# Substitutions in a minibinder against a DUF4251 domain-containing protein

The target was a DUF4251 domain-containing protein from Sphingobacteriaceae.

Target sequence: MKTYKIRLWIMLLIMLSCFSVQAQKKDKQVAVKNMIDKRNYNFIAQTAIPTSGRTWNLTTEYTLTVTKDSIMCYLPYFGRAYVAPMDPTKGGIEFKSKKFDYKSVKGRKGGWDITITPNDTEDVRQLQLSISDDGYASLNVNSNNRQAISFNGYIEENTPKK

Starting binder sequence: SISPSDKEEIIIHLILDILSTILMKIAVKQQLKAIIKTRKYLKMRERNKGDKKYKEDEKEYKTLIKQLIINIILYIISQILGKEEIIKLLQ

Predicted structure:
């Protein structure tokens, strides 16, 4: 009817679009926070970044599962080994740990910086997991017998399994 | 020569100019921040385009771009309507 009423409706439309963007962002952040607080999540690796050499795109599902009681790692390895493996079928980073130290601190740019120190593994010395508020994550694996390797990926909820 | 009713409408449009500009600055900052972040993640994962997370981020990116464009167009229309009405009321 009056032109200023049309302008008010336009402002409302712009305002509603702002609320929609904020609501979506908050939903993502709440979901990620819940997974970290429960300490029950999977890191899904998408790229592997060795200390030397090229970046590898991962097509097979490689994961690090983090729970309060255990760390379950199934990740590939690319890079230089300082000591040749005794079993040639053990080329990857594969272990289960039930004795580990877990430290979580707030990240400098938001999110979480998580340090996991297994006490019952032969090769893996430390896992450094940086998780953003929206679930993207990076993992650095420090090893005794091999060069460090990093992974980019994301976290997702650890669905109950048999 | 300008009626009290017309003077009131001009004042409303001037106030709306200020409020809509503030709203648009907030909207642009919010939407650009989200667009830049999502684009960064898409670039990081461009070799994994079949991934569920990539497809979700790609959809989000396209939606954010569309919303920003729509908001720019809406803001321009609002400012044109205000200018034309003020000129009309001063005649």
């Amino acid at each position: 009817m009056k032109t200023y009423k049309i302008r008010l409706w336009i402002m409302l439309l712009i305002m509603l679009s702002c609320f929609s963007v904020q609501a979506q962002k908050k939903d993502k952040q709440v979901a990620v926070k819940n997974m970290i607080d429960k300490r029950n999540y999977n890191f899904i690796a998408q790229t592997a970044i060795p200390t030397s050499g090229r970046t590898w795109n991962l097509t097979t599902e490689y994961t690090l599962t983090v729970t309060k009681d255990s760390i379950m790692c199934y990740l590939p390895y690319f890079g230089r080994a300082y000591v040749a493996p005794m079993d040639p079928t053990k080329g990857g980073i594969e272990f289960k740990s039930k004795k580990f130290d877990y430290k979580s601190v707030k990240g400098r740019k938001g999110g979480w910086d998580i340090t996991i120190t297994p006490n019952d593994t032969e090769d893996v010395r430390q896992l450094q997991l940086s998780i953003s508020d929206d679930g993207y994550a990076s993992l650095n694996v420090n090893s005794n017998n091999r060069q460090a390797i990093s992974f980019n990926g994301y976290i997702e909820e650890n669905t109950p399994k048999k | 020569s300008i009626s009290p009713s017309d003077k009131e409408e001009i004042i409303i449009h001037l106030i709306l100019d200020i409020l809509s500009t503030i709203l648009m600055k907030i909207a642009v900052k919010q939407q650009l921040k989200a667009i830049i972040k999502t684009r960064k993640y898409l670039k990081m994962r461009e070799r994994n385009k079949g991934d569920k997370k990539y497809k979700e981020d790609e959809k989000e990116y396209k939606t954010l771009i569309k919303q920003l464009i729509i908001n720019i167009i809406l803001y321009i229309i609002s400012q044109i309507l205000g200018k034309e009405e003020i000129i009309k009321l001063l005649q």

Nothing was measured in the laboratory: all structures were computed, and each effect was judged from the predicted interface.

## Binder helix 1 against the target's strands and helix

Under Y41N, the predicted interface became stronger. Y41, in binder helix 1, had hydrogen-bonded to target S132 and D134 and lain against D134 and Y136. The smaller asparagine kept the bond to D134 and the contact with Y136, suggesting that a compact polar group suited this site better than a ring. This variant became the parent, the design on which further substitutions were made.

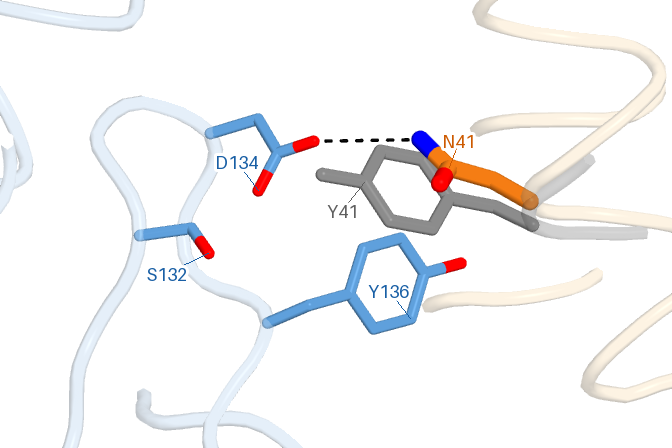
Y41N beside target S132, D134 and Y136, with the old side chain in gray, the new one in orange and target residues in blue. The close-ups each come from a single predicted structure, whose polar contacts are dashed; some don't hold up in repeat predictions, and the text doesn't count them.

With Q31H, the computed affinity stayed about the same. Q31, midway along binder helix 1, had only grazed target S17 and V21, whereas histidine rested against both and hydrogen-bonded to S17. Elsewhere, binder L74 lost contact with target I10. The added contacts brought no evident net gain, and the parent was kept.

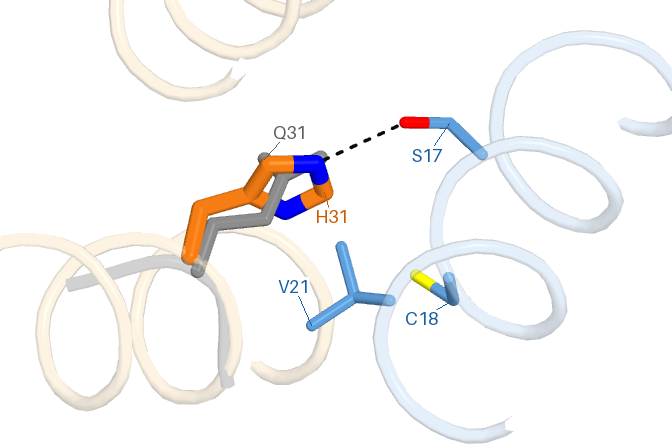
Q31H with target S17, C18 and V21.

The binder bearing R45M was predicted to engage the target more tightly than the parent. At the end of helix 1, arginine had hydrogen-bonded to target Q46 and the backbone of G153. Methionine gave up those bonds, stayed against Q46 and Y136, and reached Y154, while binder M44 also met target Y136. A flexible nonpolar chain probably suited this tyrosine-rich strand surface. R45M was carried forward.

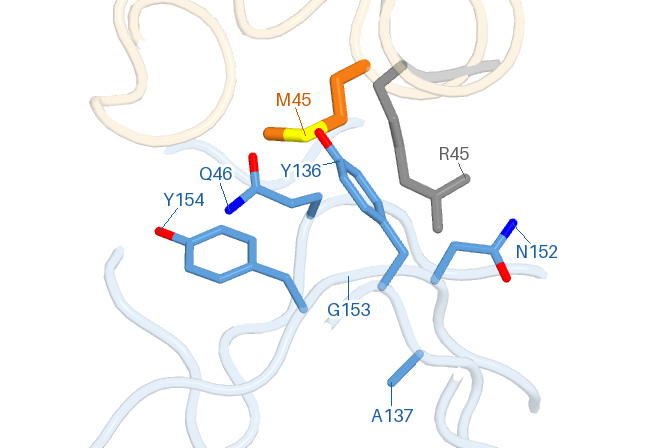
R45M among target residues including Q46, Y136, G153 and Y154.

L16D and N41L, placed together in the parent, shifted modelled binding very unfavorably. Early in helix 1, L16 had nestled among target Y4, R7 and L8, but aspartate touched only the nonpolar M11. Binder L41 retained target Y136 but could not hydrogen-bond to D134. Either loss could have been costly, and the pair did not separate them. Neither substitution was kept.

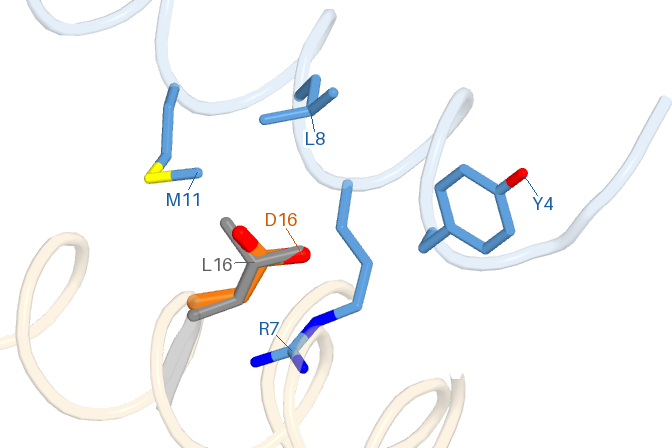
L16D with target Y4, R7, L8 and M11.

Under N41V alone, the predicted interface became much weaker. Valine still touched target Y136 but offered no hydrogen bond to D134, and its β-branched shape is also poorly suited to a helix. Binder N48 lost its bond to target Q46 as well. A change at position 41 was thus sufficient for a large loss, leaving the cost of L16D uncertain. The parent kept N41.

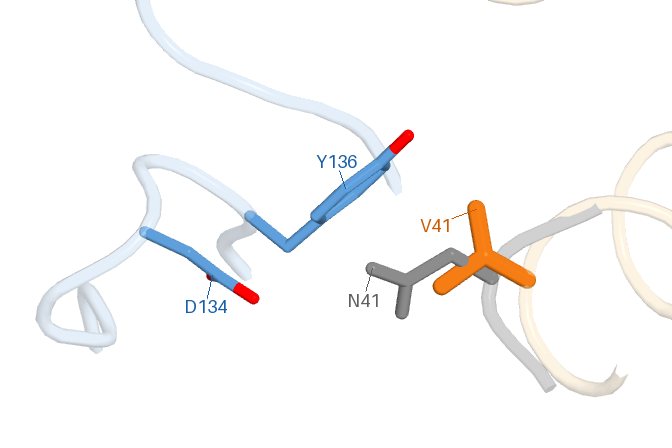
N41V with target D134 and Y136.

## The helix–helix face and the patch around target D134

With Q30L and E60Y, the computed affinity hardly moved. In helix 1, leucine stayed against target C18 and Q22 but lost glutamine's contact with V21 and its hydrogen bond to the C18 backbone. In helix 2, tyrosine replaced the salt bridge to target K28 with packing against Q24 and K28. These exchanges may have been individually minor or may have cancelled, and neither was retained.

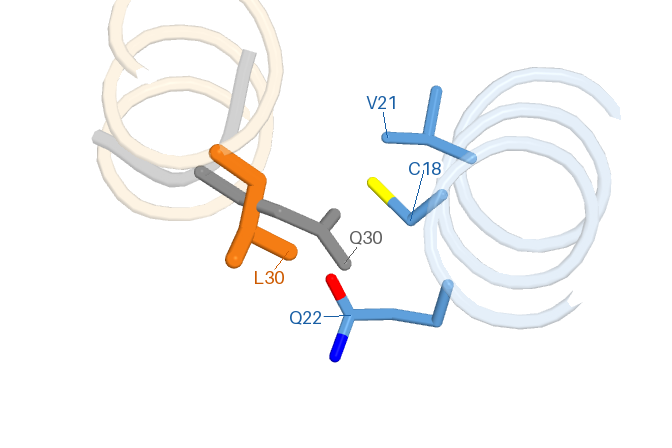
Q30L with target C18, V21 and Q22.

The binder bearing Q31M and L81V was expected to engage the target about as tightly as the parent. Methionine settled onto target S17 and V21, which glutamine had only brushed. Late in helix 2, valine contacted target T3, where leucine had loosely approached T3, I6, R7 and I10. The closer packing gave no apparent advantage, and the parent was unchanged.

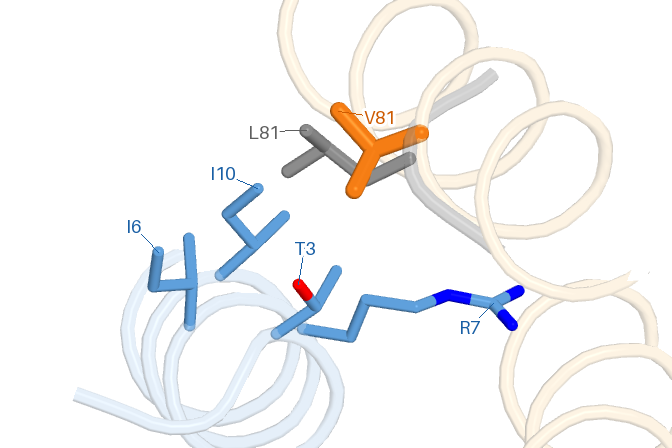
L81V with target T3, I6, R7 and I10.

L19F, introduced into the parent, left predicted binding about where it was. Both leucine and phenylalanine at this helix 1 position made only glancing contact with target M11, so the larger ring apparently found little more surface to cover. L19 was kept.

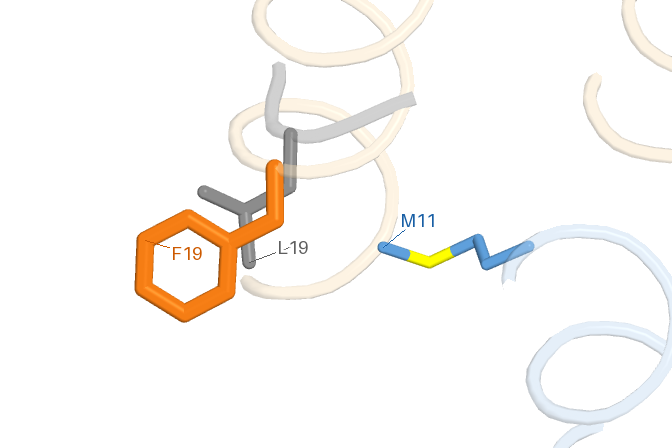
L19F beside target M11.

Under N41A, the modelled interface became weaker. Alanine preserved contact with target Y136 but lost the hydrogen bond to D134. Because alanine favors helices, poor helix formation was unlikely to explain this loss, which pointed instead to the missing polar group. The larger penalty for valine may have reflected an added cost of branching. N41 remained in the parent.

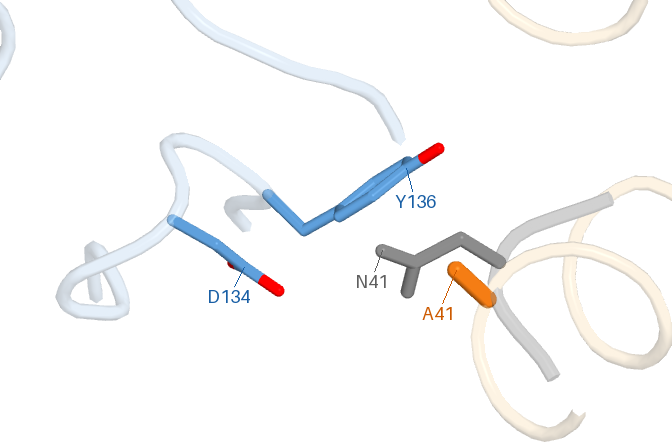
N41A with target D134 and Y136.

With Q30I and Q31H together, the computed affinity moved upward. Isoleucine lost the hydrogen bond to the target C18 backbone but, unlike the earlier leucine, held all of C18, V21 and Q22. Histidine turned a marginal contact into a hydrogen bond to target S17 and packing against S17, C18 and V21. Q31H had been neutral in an earlier parent and Q30I was not tested alone, so the gain could have come from isoleucine or from the pair fitting around this stretch of helix. Both were carried forward.

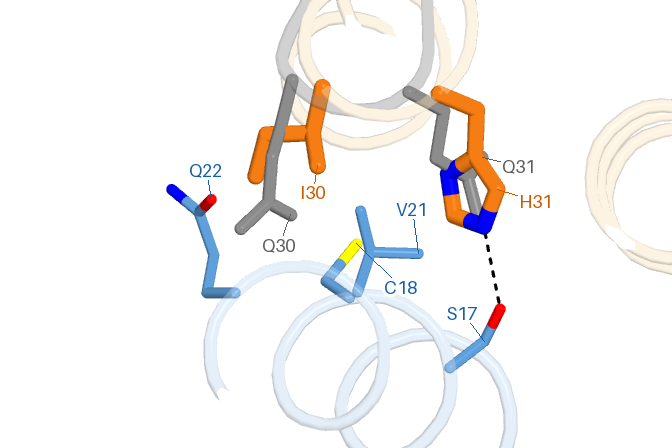
Q30I and Q31H with target S17, C18, V21 and Q22.

The binder bearing N41Q and M44Q was predicted to engage the target less tightly than the new parent. Q41 preserved the hydrogen bond to target D134 and the contact with Y136. One helical turn away, M44 had covered target Y136, N152 and G153, whereas glutamine reached only Y136. Reduced packing at 44 or the longer amide at 41 could have been responsible, and both substitutions were discarded.

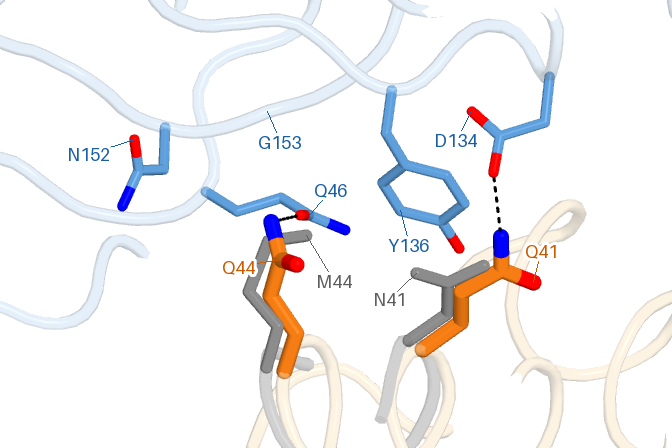
N41Q and M44Q with target Q46, D134, Y136, N152 and G153.

## The N-terminal end of the target helix

H13N, when placed in the parent, left modelled binding essentially unchanged. Asparagine at this early helix 1 position maintained histidine's hydrogen bonding with target R7 but no longer lay against T3 and Y4. That ring packing therefore seemed dispensable, although the parent retained H13.

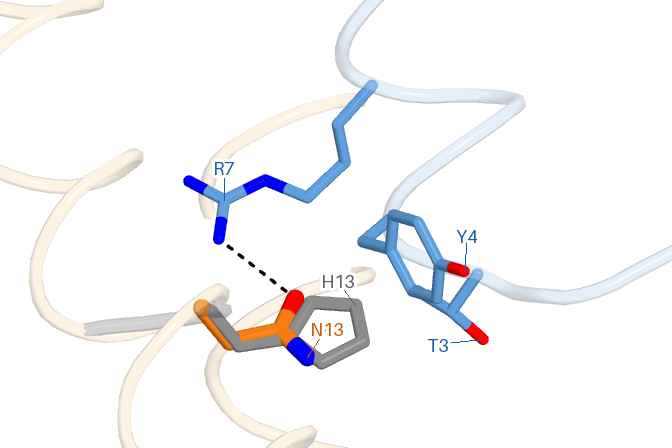
H13N with target T3, Y4 and R7.

Under L19Y and G82Q, the predicted interface became neither stronger nor weaker. Tyrosine, like leucine, only skimmed target M11. In helix 2, glutamine lay along target R7 and hydrogen-bonded to it, where glycine had scarcely made contact. However, R7 lost its salt bridge to binder D17 and its hydrogen bond to binder Q79, suggesting that it had merely changed partners. Neither substitution was adopted.

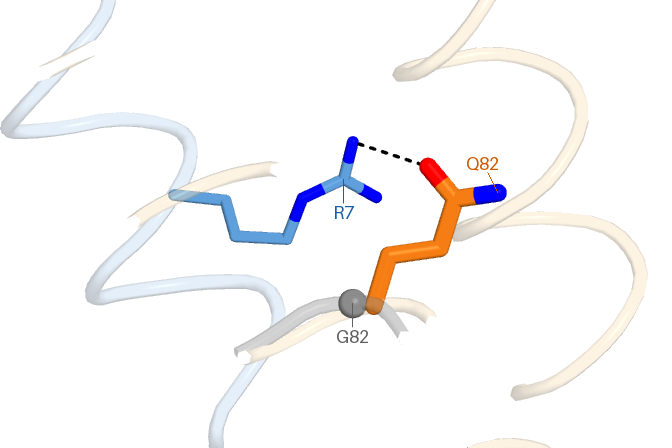
G82Q beside target R7.

With I12W, the computed affinity held roughly steady. Isoleucine in helix 1 already rested on target Y4, and tryptophan contacted the same residue without reaching another. An aromatic partner for Y4 appeared to offer nothing over an aliphatic one, and I12 stayed.

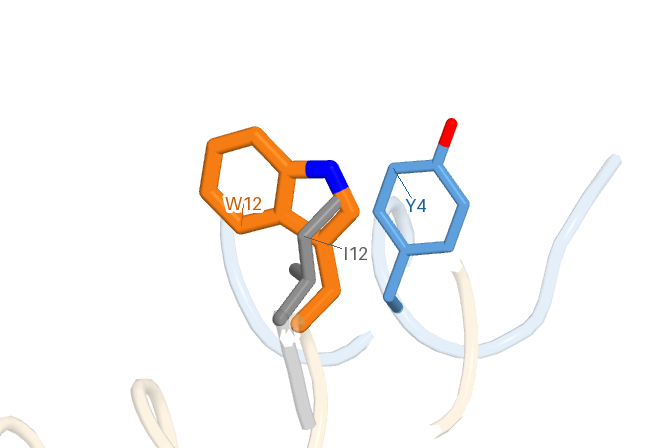
I12W beside target Y4.

## Around target K28 and along binder helix 2

The binder bearing N41K was expected to hold the target less tightly than the parent. Lysine replaced the hydrogen bond to target D134 with a salt bridge and still touched Y136, but it also brought a positive charge near target K28. Repulsion, or the difficulty of accommodating a long chain, may have outweighed the new ion pair. The substitution was not kept.

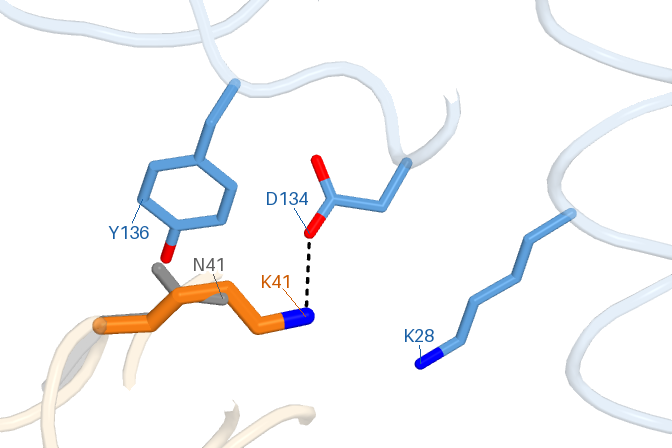
N41K with target K28, D134 and Y136.

E60Y, placed alone in the parent, left predicted binding about where it was. The salt bridge from helix 2 to target K28 gave way to a tyrosine contact with target Q24. Consistent with the earlier pairing with Q30L, the bridge seemed either minor or replaceable by packing. E60 was retained.

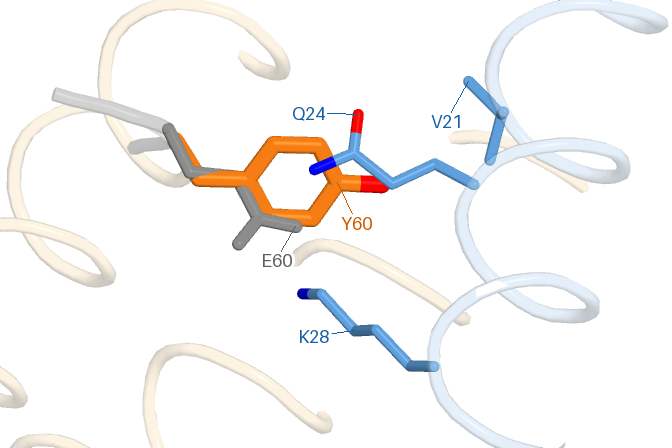
E60Y with target V21, Q24 and K28.

Under T63R, the modelled interface was of similar strength. Threonine in helix 2 had made no persistent contact, while the longer arginine hydrogen-bonded to target Q24. Such a bond may only just repay the cost of ordering a flexible chain and displacing water. The parent stayed the same.

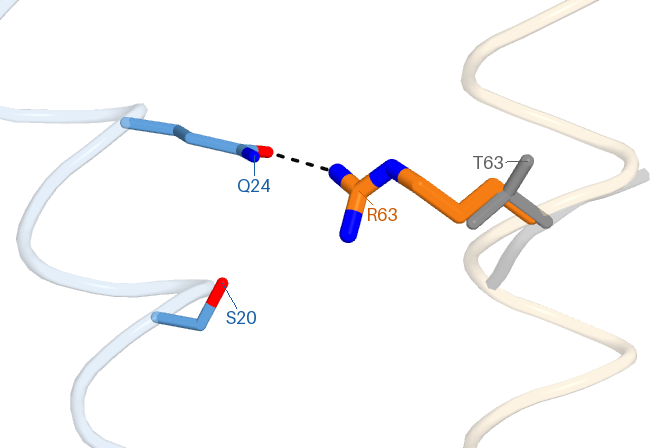
T63R with target S20 and Q24.

With I77M and E85N, the computed affinity did not appreciably move. In helix 2, methionine lost isoleucine's faint contact with target I10. Asparagine remained against target T3 but lacked glutamate's hydrogen bond to it. Both lost interactions appeared peripheral, and neither substitution was carried forward.

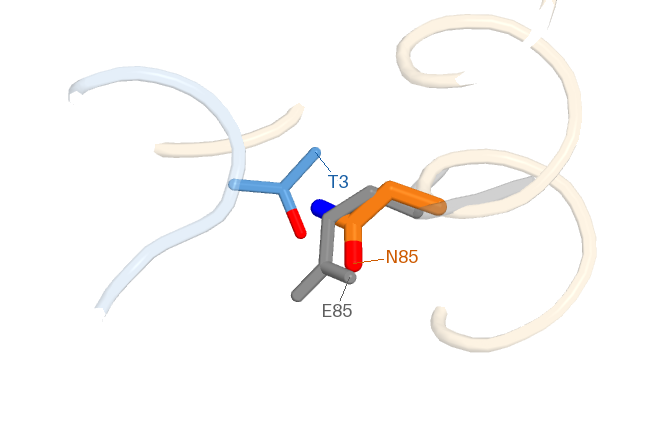
E85N beside target T3.

## The interface as a whole

The best design carried Q30I, Q31H, Y41N and R45M. Its predicted binding was far better than that of the starting design, and its interface was modelled with confidence.

Final binder sequence: SISPSDKEEIIIHLILDILSTILMKIAVKIHLKAIIKTRKNLKMMERNKGDKKYKEDEKEYKTLIKQLIINIILYIISQILGKEEIIKLLQ

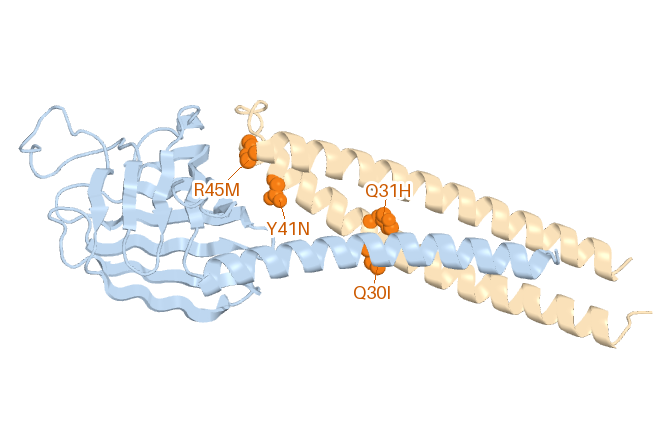
The final complex, with the target in pale blue, the binder in pale orange and side chains that differ from the start as orange spheres.

The predictions favored a short, neutral, polar side chain at binder position 41, hydrogen-bonding to target D134 while touching Y136. Asparagine outperformed tyrosine, alanine, lysine and valine, and the paired variants containing leucine or glutamine also fell behind. On the neighboring target strands, methionine was favored over arginine at binder position 45, against target Y136 and Y154, with binder M44 plausibly extending the nonpolar cover. On the target helix from S17 to Q22, the favored combination was a branched hydrophobic residue, binder I30, beside a hydrogen-bonding ring, H31.

The remaining modelled interface included binder L16, L23, L64 and L74 along the hydrophobic face of the target helix, and binder H13, D17, S78 and Q79 around target R7. Most of these were never substituted, so their importance was inferred from structure alone.

The predictions argued against nonpolar, bulky or positively charged residues at position 41 and, less certainly because they were tested only in pairs, against aspartate at 16 and glutamine at 44. They offered no reward for variants with larger rings at 12, 19 or 60, or with added hydrogen bonds from 63 or 82.